Scientist: The target is a PASTA domain-containing protein, possibly just one domain of it.

Target sequence: MYHGSVTLTEARNYLRSELLAVAAIVVPDQTPTVTQDVGPVGQGALSDESGPESVCTITVETGDPTTTPDPEAQIGFAAETLESRGWKVTVSEPAEGRHELTARRQGYDLTVSAQTTDWRLTLTGQTPYVDDL

Starting minibinder: DDDDDDDDVEARLRYYKRKFYRYYRILTRLFRKQAKVVRAYRAAKAAGGPAGEAAQRYLEGKLREKKRIFRKFFRKYVRFLRKYERLKERHQ

This is the structural model for those sequences.
Amino acid sequence: MYHGSVTLTEARNYLRSELLAVAAIVVPDQTPTVTQDVGPVGQGALSDESGPESVCTITVETGDPTTTPDPEAQIGFAAETLESRGWKVTVSEPAEGRHELTARRQGYDLTVSAQTTDWRLTLTGQTPYVDDL
Amino acid sequence: DDDDDDDDVEARLRYYKRKFYRYYRILTRLFRKQAKVVRAYRAAKAAGGPAGEAAQRYLEGKLREKKRIFRKFFRKYVRFLRKYERLKERHQ
């Protein structure tokens, strides 16, 4: 099987694009915001096996909804969007007004979180660890 | 003229916006019905035993059909939303 290598910059750009695309579908006609974009962050320096690998972590918030939020439905929209884009999604049981899902694709990790009392969803993703290529 | 083109663009934007919001509302209602079935499925799984397993199989079928319907409307929602976003971006 052929593997194309990706740079950390390419992985970061892909992740950011995915988070923004999902946010725009869940809360339409509003501009989502990147609120965190951290990296590269290296894996522990004490490993003997390989050179350093790095990841980026990105957080996006949806724009303000035009109607009263429905976080359970919003998580459902996020899940369907991610599934249609090839992510494997697990939706958590709600607890204390918090609705969440996690998703994985080719080493990328995502968490989408919504609160009953908050008008915004938060989408946080992490790239795979990328070798020094 | 340019004024006629702008009026056409704005009319199309209003049409696409009306369409994707209509589908958004339909999807929200469909999702609420699906959520009731999901809760029943979780209860059957927790109960276990032969009765719980039979209920799980029945509810899996219901979930599959409701998801299929949801996905049909979801594709329409995304299609009109994308048409709206693309046109809005070009016309800024």
């Amino acid at each position: 099987m052929y593997h194309g290598s990706v740079t950390l910059t390419e992985a970061r750009n892909y992740l950011r694009s995915e988070l923004l695309a999902v946010a725009a579908i869940v809360v339409p006609d509003q501009t989502p915001t990147v609120t965190q974009d951290v990296g590269p962050v290296g894996q522990g320096a004490l490993s003997d096996e390989s050179g350093p690998e790095s990841v980026c972590t990105i957080t996006v918030e949806t724009g303000d909804p035009t109607t009263t939020p429905d976080p359970e439905a919003q998580i459902g929209f996020a899940a369907e969007t991610l599934e249609s884009r090839g992510w494997k999604v697990t939706v958590s049981e709600p607890a204390e007004g918090r609705h969440e899902l996690t998703a994985r694709r080719q080493g990328y990790d995502l968490t989408v979180s919504a609160q009953t009392t908050d008008w915004r969803l938060t989408l946080t993703g992490q790239t795979p660890y990328v070798d020094d290529l | 003229d340019d004024d006629d083109d702008d009026d056409d663009v704005e009319a199309r934007l209003r049409y696409y916006k009306r369409k994707f919001y209509r589908y958004y509302r339909i999807l929200t209602r469909l999702f609420r019905k699906q959520a009731k079935v999901v809760r029943a499925y979780r209860a059957a799984k927790a109960a276990g035993g032969p009765a719980g397993e039979a209920a799980q199989r029945y509810l899996e079928g219901k979930l599959r059909e409701k998801k299929r319907i949801f996905r049909k409307f979801f594709r329409k929602y995304v299609r009109f939303l994308r048409k709206y976003e693309r046109l809005k971006e070009r016309h800024q």

Every structure and effect on binding here comes from computer prediction, not laboratory measurement.

Can I order the binder replacement R32→H without worrying about losing binding?

Colleague: Yes, binding is predicted to improve. In the binder's first helix, R32 forms a salt bridge with the target's D70. Histidine hydrogen-bonds to that aspartate and also rests against it, so a compact ring may fit better than a long, flexible chain. The binder's F74 also gains contact with the target's F77. This mutant becomes the working design.

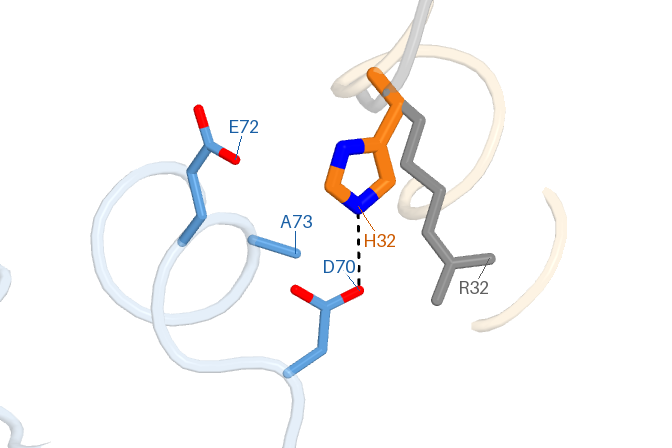
R32→H beside the target's D70, E72 and A73, with the old side chain gray, the new one orange and target residues blue. These views use one predicted model apiece and draw its polar contacts as dashes; the text goes by what most predictions agree on, which may be fewer bonds.

Scientist: How would you describe the impact of T28→M on binding?

Colleague: Negative, according to the prediction. T28, a turn earlier in the same helix, only grazes the target's D70, A73 and F77. Methionine presses against A73 and F77, while the binder's R71 loses its packing against the target's E80. Perhaps the longer side chain shifts the fit elsewhere. We keep threonine.

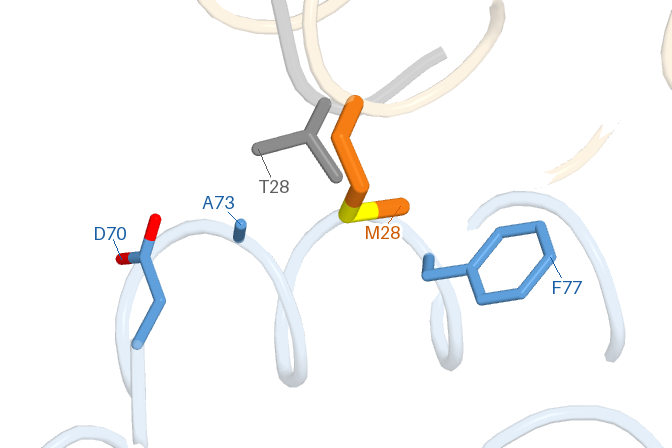
T28→M with the target's D70, A73 and F77.

Scientist: Is it true that L81→K would leave binding unaffected?

Colleague: No, predicted binding drops. In the second helix, L81 lies against the target's I25 and P28. Lysine reaches both, but brings a charge to a nonpolar patch, which is a plausible cost. The binder's Y84 also loses its hold on the target's D29, and F74 slips off the target's F77. Leucine stays.

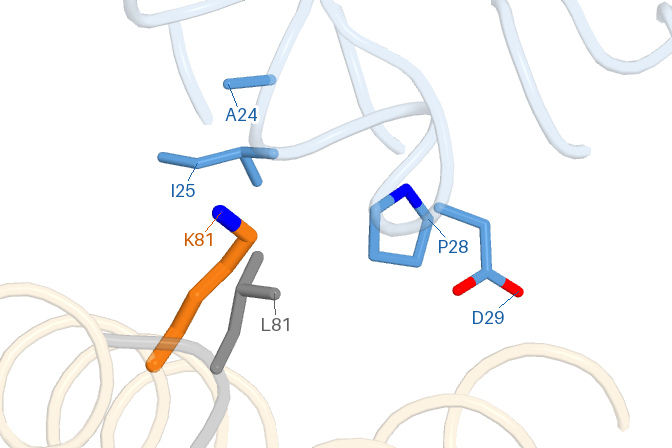
L81→K with the target's A24, I25, P28 and D29.

Scientist: Assuming the R39→M mutant were built, would it beat the working design?

Colleague: Probably not; they are predicted to be even. In this design, R39 of the first helix only brushes the target's E72, so there seems little to lose when methionine makes no lasting contact. The binder's Y21 gains a hydrogen bond to the target's T66, without apparent benefit. We keep arginine.

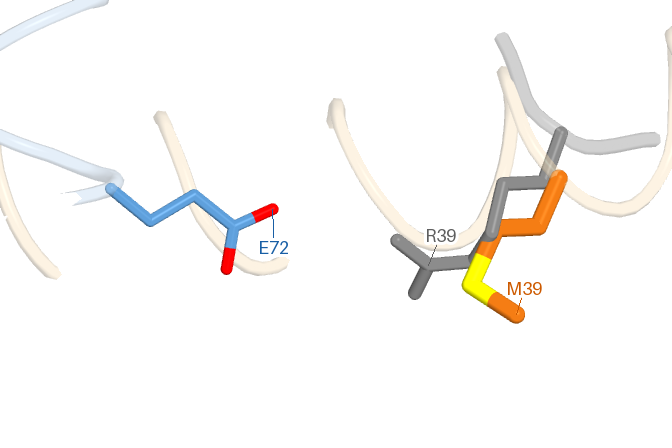
R39→M near the target's E72.

Scientist: Could I order Y84→W without risking binding?

Colleague: Yes, binding is expected to hold steady. Late in the second helix, Y84 leans on the target's D29 and hydrogen-bonds to it. Tryptophan keeps the packing but not the bond, and the binder's K88 loses its salt bridge to D29. Those polar links seem dispensable here, but with no gain, tyrosine stays.

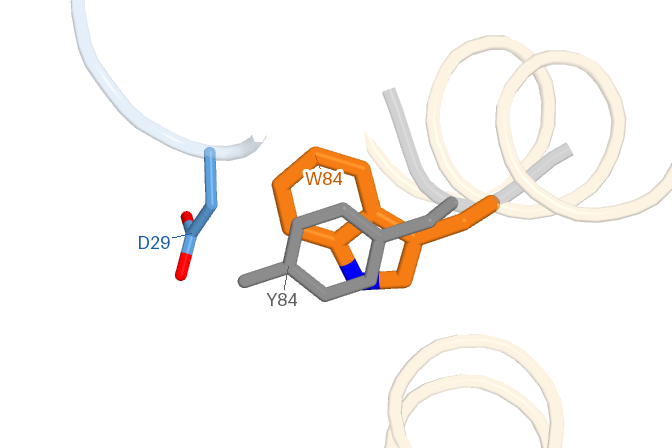
Y84→W beside the target's D29.

Scientist: What impact would R71→E have?

Colleague: Negligible, the prediction suggests. R71, in the second helix, lies along the target's E80 and forms salt bridges with E80 and E83. Glutamate gives these up and puts a negative charge near E80, while the binder's V78 gains contact with the target's I25. The contacts don't readily explain why a charge reversal is tolerated. We retain R71.

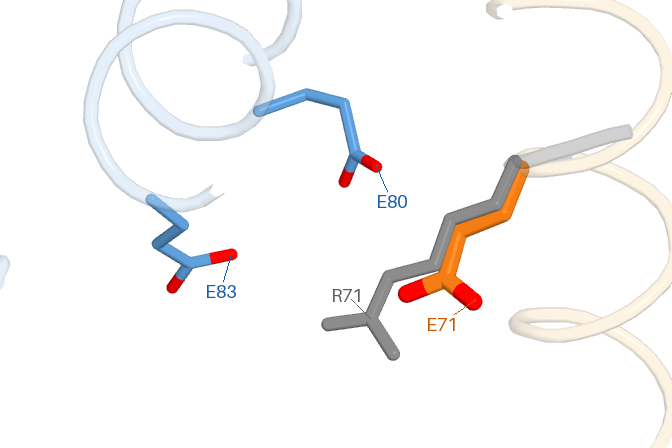
R71→E with the target's E80 and E83.

Scientist: Would F74→A + V78→T leave binding unchanged?

Colleague: No, binding is predicted to fall. In the middle of the second helix, F74 nestles against the target's F77, E80 and T81, while V78 skims its I25. Neither smaller residue keeps a stable contact, and the binder's L81 comes away from the target's P28. Lost nonpolar packing is a likely cause, though this mutant can't separate the two replacements. Neither is kept.

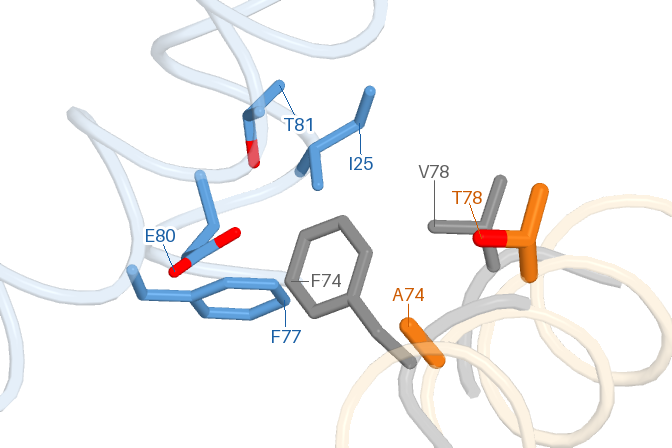
F74→A + V78→T with the target's I25, F77, E80 and T81.

Scientist: If R42→Y were built, would it outdo the working design?

Colleague: Probably not; the prediction puts them level. R42, toward the end of the first helix, lies against the target's loop residue E93 and forms a salt bridge with it. Tyrosine finds no steady partner. Exposed salt bridges often add little because water competes for both charges, which may apply here. R42 remains.

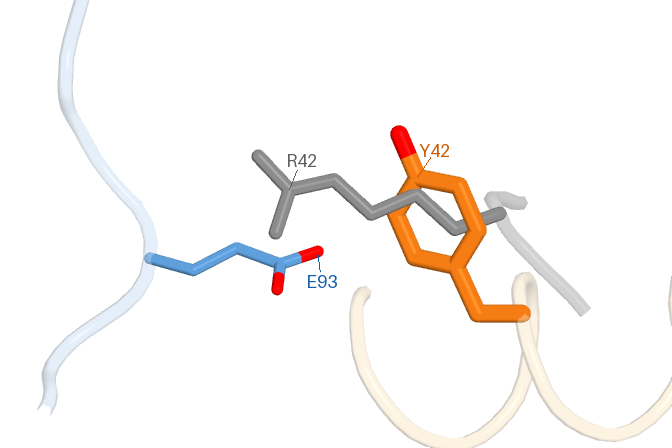
R42→Y near the target's E93.

Scientist: Can I order F31→Y without fear of losing binding?

Colleague: Yes, predicted binding improves. In the first helix, F31 covers the target's E72, A73 and G76, where the small alanine and glycine leave room for a flat ring. Tyrosine covers the same residues, and its hydroxyl has no evident partner, so the benefit may be indirect.

The binder's T28 settles against the target's A73, H32 gains a hydrogen bond to the target's E72, and the binder's Y77 meets the target's F77. In exchange, the binder's K67 loses its salt bridge to E80 and its F70 leaves F77. The working design now carries H32 and Y31.

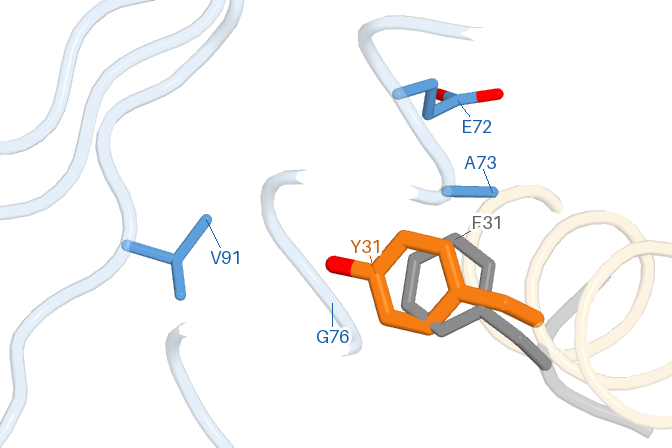
F31→Y with the target's E72, A73, G76 and V91.

Scientist: How would you describe the effect of F74→N?

Colleague: Strongly negative, by prediction. The binder's F74 now spans the target's I25, F77, E80 and T81, and the small, polar asparagine holds on to none of them. On the other helix, T28 loses the target's A73 and H32 loses its E72. Since this replacement comes alone, it points to the phenylalanine as an anchor, consistent with the earlier alanine mutant. F74 stays.

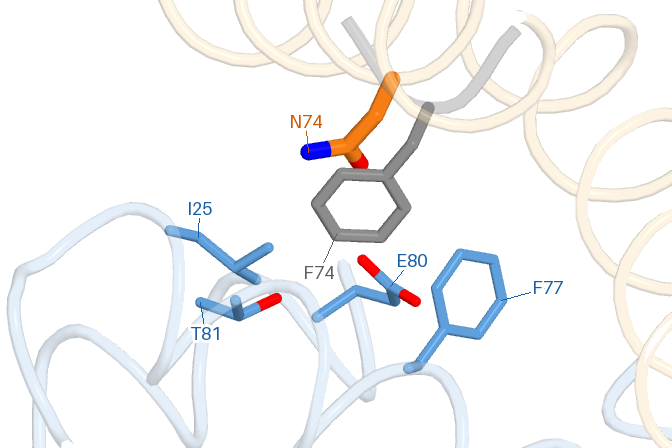
F74→N with the target's I25, F77, E80 and T81.

Scientist: Is it true that K88→M would make no difference to binding?

Colleague: Yes, predicted binding is essentially unaffected. Near the end of the second helix, K88 forms a salt bridge with the target's D29, whereas methionine makes no persistent contact. The Y84→W mutant also lost this bridge without penalty, so it appears to matter little. We leave lysine in place.

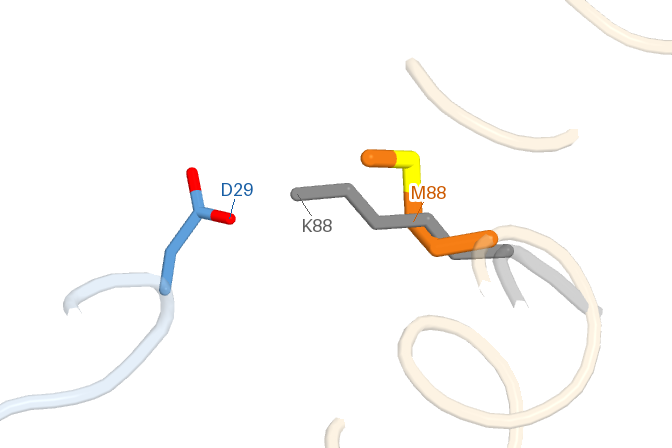
K88→M near the target's D29.

Scientist: Assuming we built K17→L, would it bind better than the working design?

Colleague: Probably not; they are expected to tie. K17 reaches from the first helix to form its own salt bridge with the target's D29, and leucine only just reaches that residue. D29 has several binder partners, which may make any one of them expendable. K17 is retained.

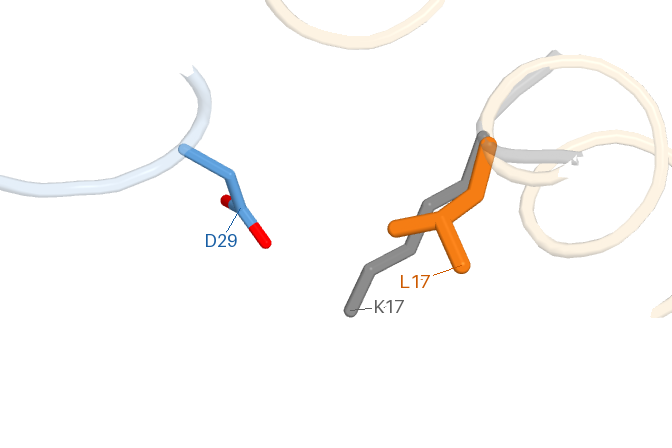
K17→L near the target's D29.

Scientist: Could I order Y31→Q + F70→D and count on keeping binding?

Colleague: No, predicted binding falls sharply. Y31 covers the target's E72, A73 and G76, while the binder's F70, in the second helix, rests against the target's E80. The mutant cannot be placed reliably on the target, so its contacts are unknown. Removing both rings and adding a negative charge near E80 could each hurt, but we can't apportion the blame. Both rings stay.

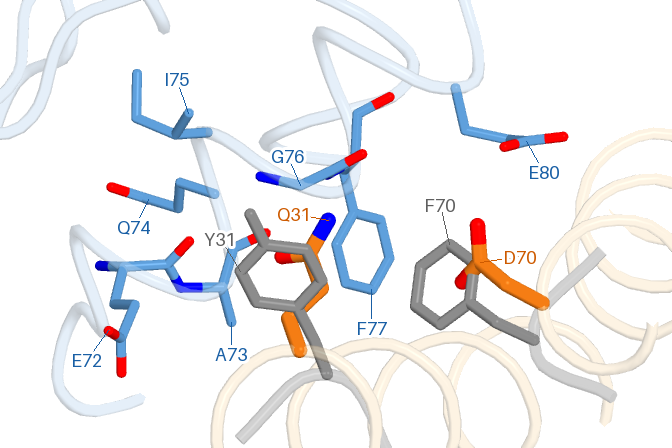
Y31→Q + F70→D laid onto the earlier design's pose, with target residues including E72, A73, G76, F77 and E80.

Scientist: What would be the impact of R39→A + R71→M?

Colleague: Heavily negative, as modelled. R39 now has a salt bridge with the target's E72, which alanine cannot make. Methionine gives up R71's bridges to the target's E80 and E83 and scarcely meets E80. The binder's T28, H32 and R42 also lose contacts.

Each arginine was replaceable alone, but with different residues and before Y31 arrived. Losing both charges against an acidic surface may be too much, or R39 may matter more now. We keep both.

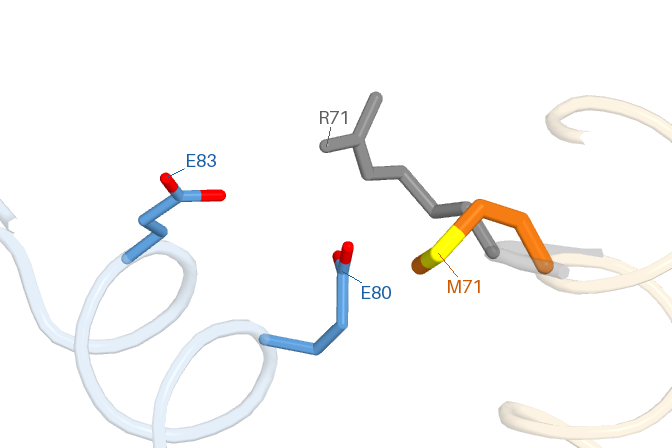
The R71→M replacement with the target's E80 and E83.

Scientist: Is it true that Y24→R + L27→G would leave binding as it is?

Colleague: No, binding is predicted to rise. In the first helix, Y24 hydrogen-bonds to the backbone of the target's V26 and lies against its P28 and F77. Arginine keeps the bond and the F77 contact, but loses P28. L27 also leans on F77, which glycine hardly reaches.

The binder's F70 regains the target's F77 and the binder's Y77 closes on I25, although Y31 loses A73 and F74 loses I25. Removing bulk may let the helices reseat, and arginine may suit the acidic target, but neither replacement can be credited alone. Both join the working design.

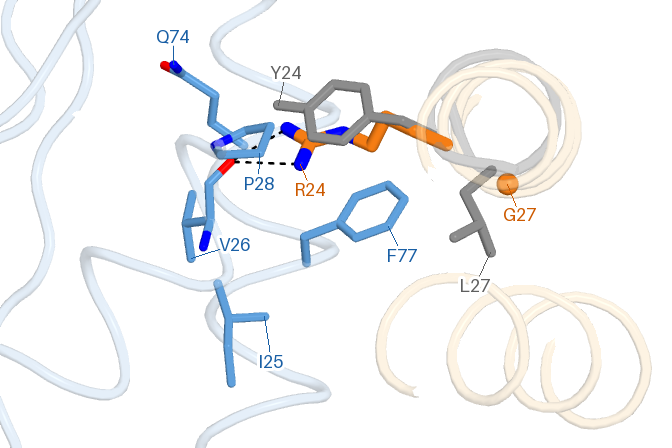
Y24→R + L27→G with the target's I25, V26, P28, Q74 and F77.

Scientist: If A35→L were made, would it beat the working design?

Colleague: Probably not; their predicted binding is about equal. A35, in the first helix, sits against the target's E72, and so does leucine. Y31 recovers the target's A73, but H32 loses its hydrogen bond to E72, and R42 loses one to the backbone of the target's V91. The extra bulk seems merely to trade contacts, so alanine stays.

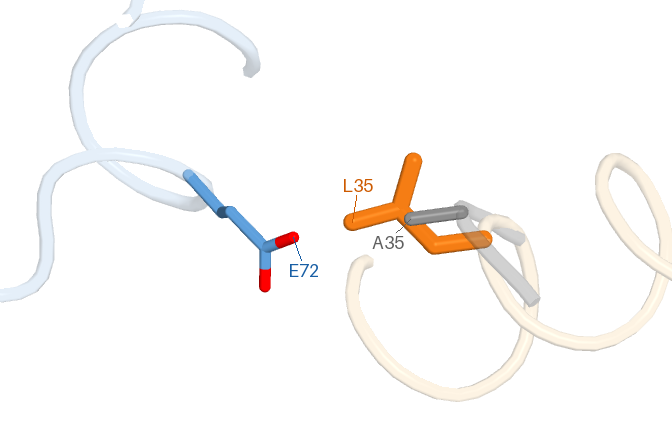
A35→L beside the target's E72.

Scientist: Can I order Y77→I without worrying about binding?

Colleague: No, expect a large drop in predicted binding. The binder's Y77, in the second helix, hydrogen-bonds to the backbone of the target's I25 and fits against I25 and F77. Isoleucine keeps only the F77 contact, and the binder's Y84 and K88 both let go of the target's D29. Tyrosine's reach and hydroxyl probably help hold this end in position. We keep it.

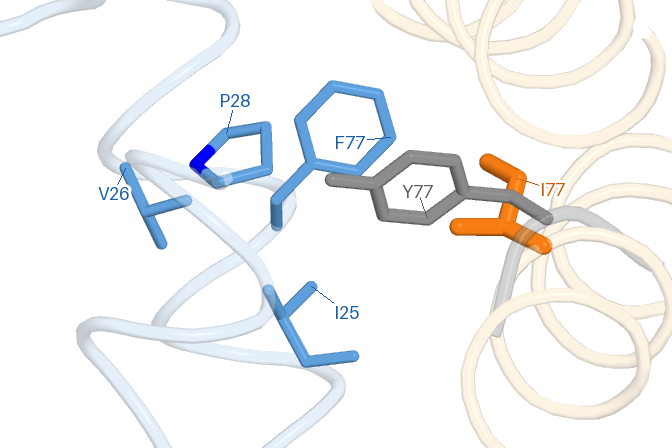
Y77→I with the target's I25, V26, P28 and F77.

Scientist: How would you describe the impact of F70→Y + F74→I?

Colleague: Very negative, according to the prediction. The binder's F70 contacts the target's F77 and E80; tyrosine keeps E80 but swaps its packing against F77 for a hydrogen bond to that residue's backbone. Isoleucine at 74 retains F77 and E80 but misses the target's T81. The binder's A35 and R42 lose contacts too. A poorer fit at 74 would agree with the asparagine mutant, though either replacement could be responsible. Neither is adopted.

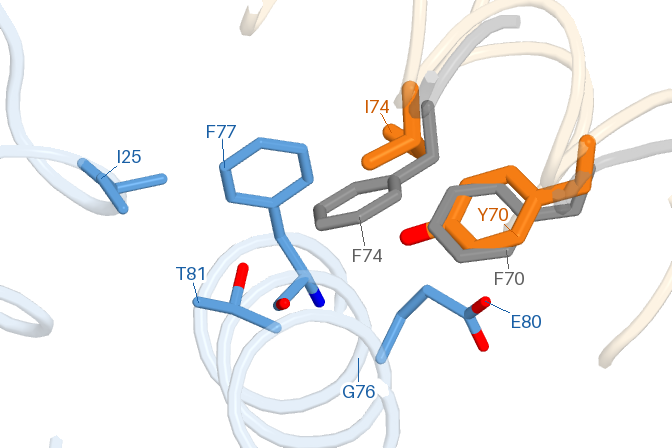
F70→Y + F74→I with the target's I25, G76, F77, E80 and T81.

Scientist: Which design is best overall, and what does this target want from a binder?

Colleague: The best carries Y24→R + L27→G + F31→Y + R32→H. It is predicted to bind far better than the start, with a confidently modelled interface.

Final sequence: DDDDDDDDVEARLRYYKRKFYRYRRIGTRLYHKQAKVVRAYRAAKAAGGPAGEAAQRYLEGKLREKKRIFRKFFRKYVRFLRKYERLKERHQ

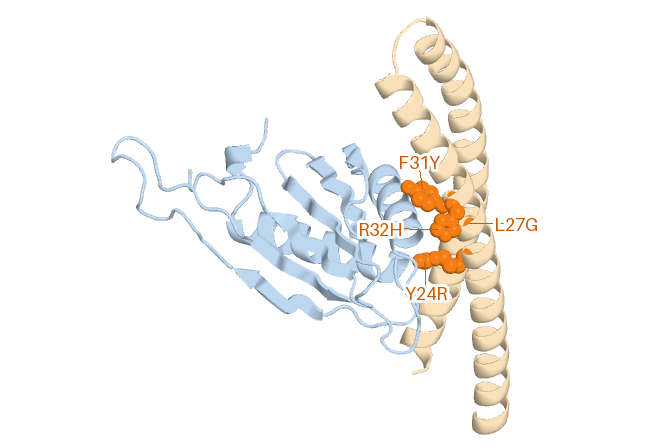
The whole final complex, with the target pale blue, the binder pale orange and side chains that differ from the start as orange spheres.

Colleague: The predictions favor an aromatic and nonpolar core against the target's I25, P28, F77 and T81. On the binder, that means phenylalanine at 74, tyrosine at 77 bonding to the target's backbone, and leucine at 81. Phenylalanine at 70 is worth keeping, though it was never changed alone.

Along the first helix, they favor tyrosine at 31 over the target's E72 and G76, histidine at 32 beside its D70 and E72, a small threonine at 28, and arginine at 24 paired with glycine at 27.

Individual salt bridges from binder positions 17, 42, 71 and 88 look dispensable. The predictions argue against removing the arginines at 39 and 71 together, giving up the ring at 74 or 77, putting lysine at 81, or enlarging 28 to methionine.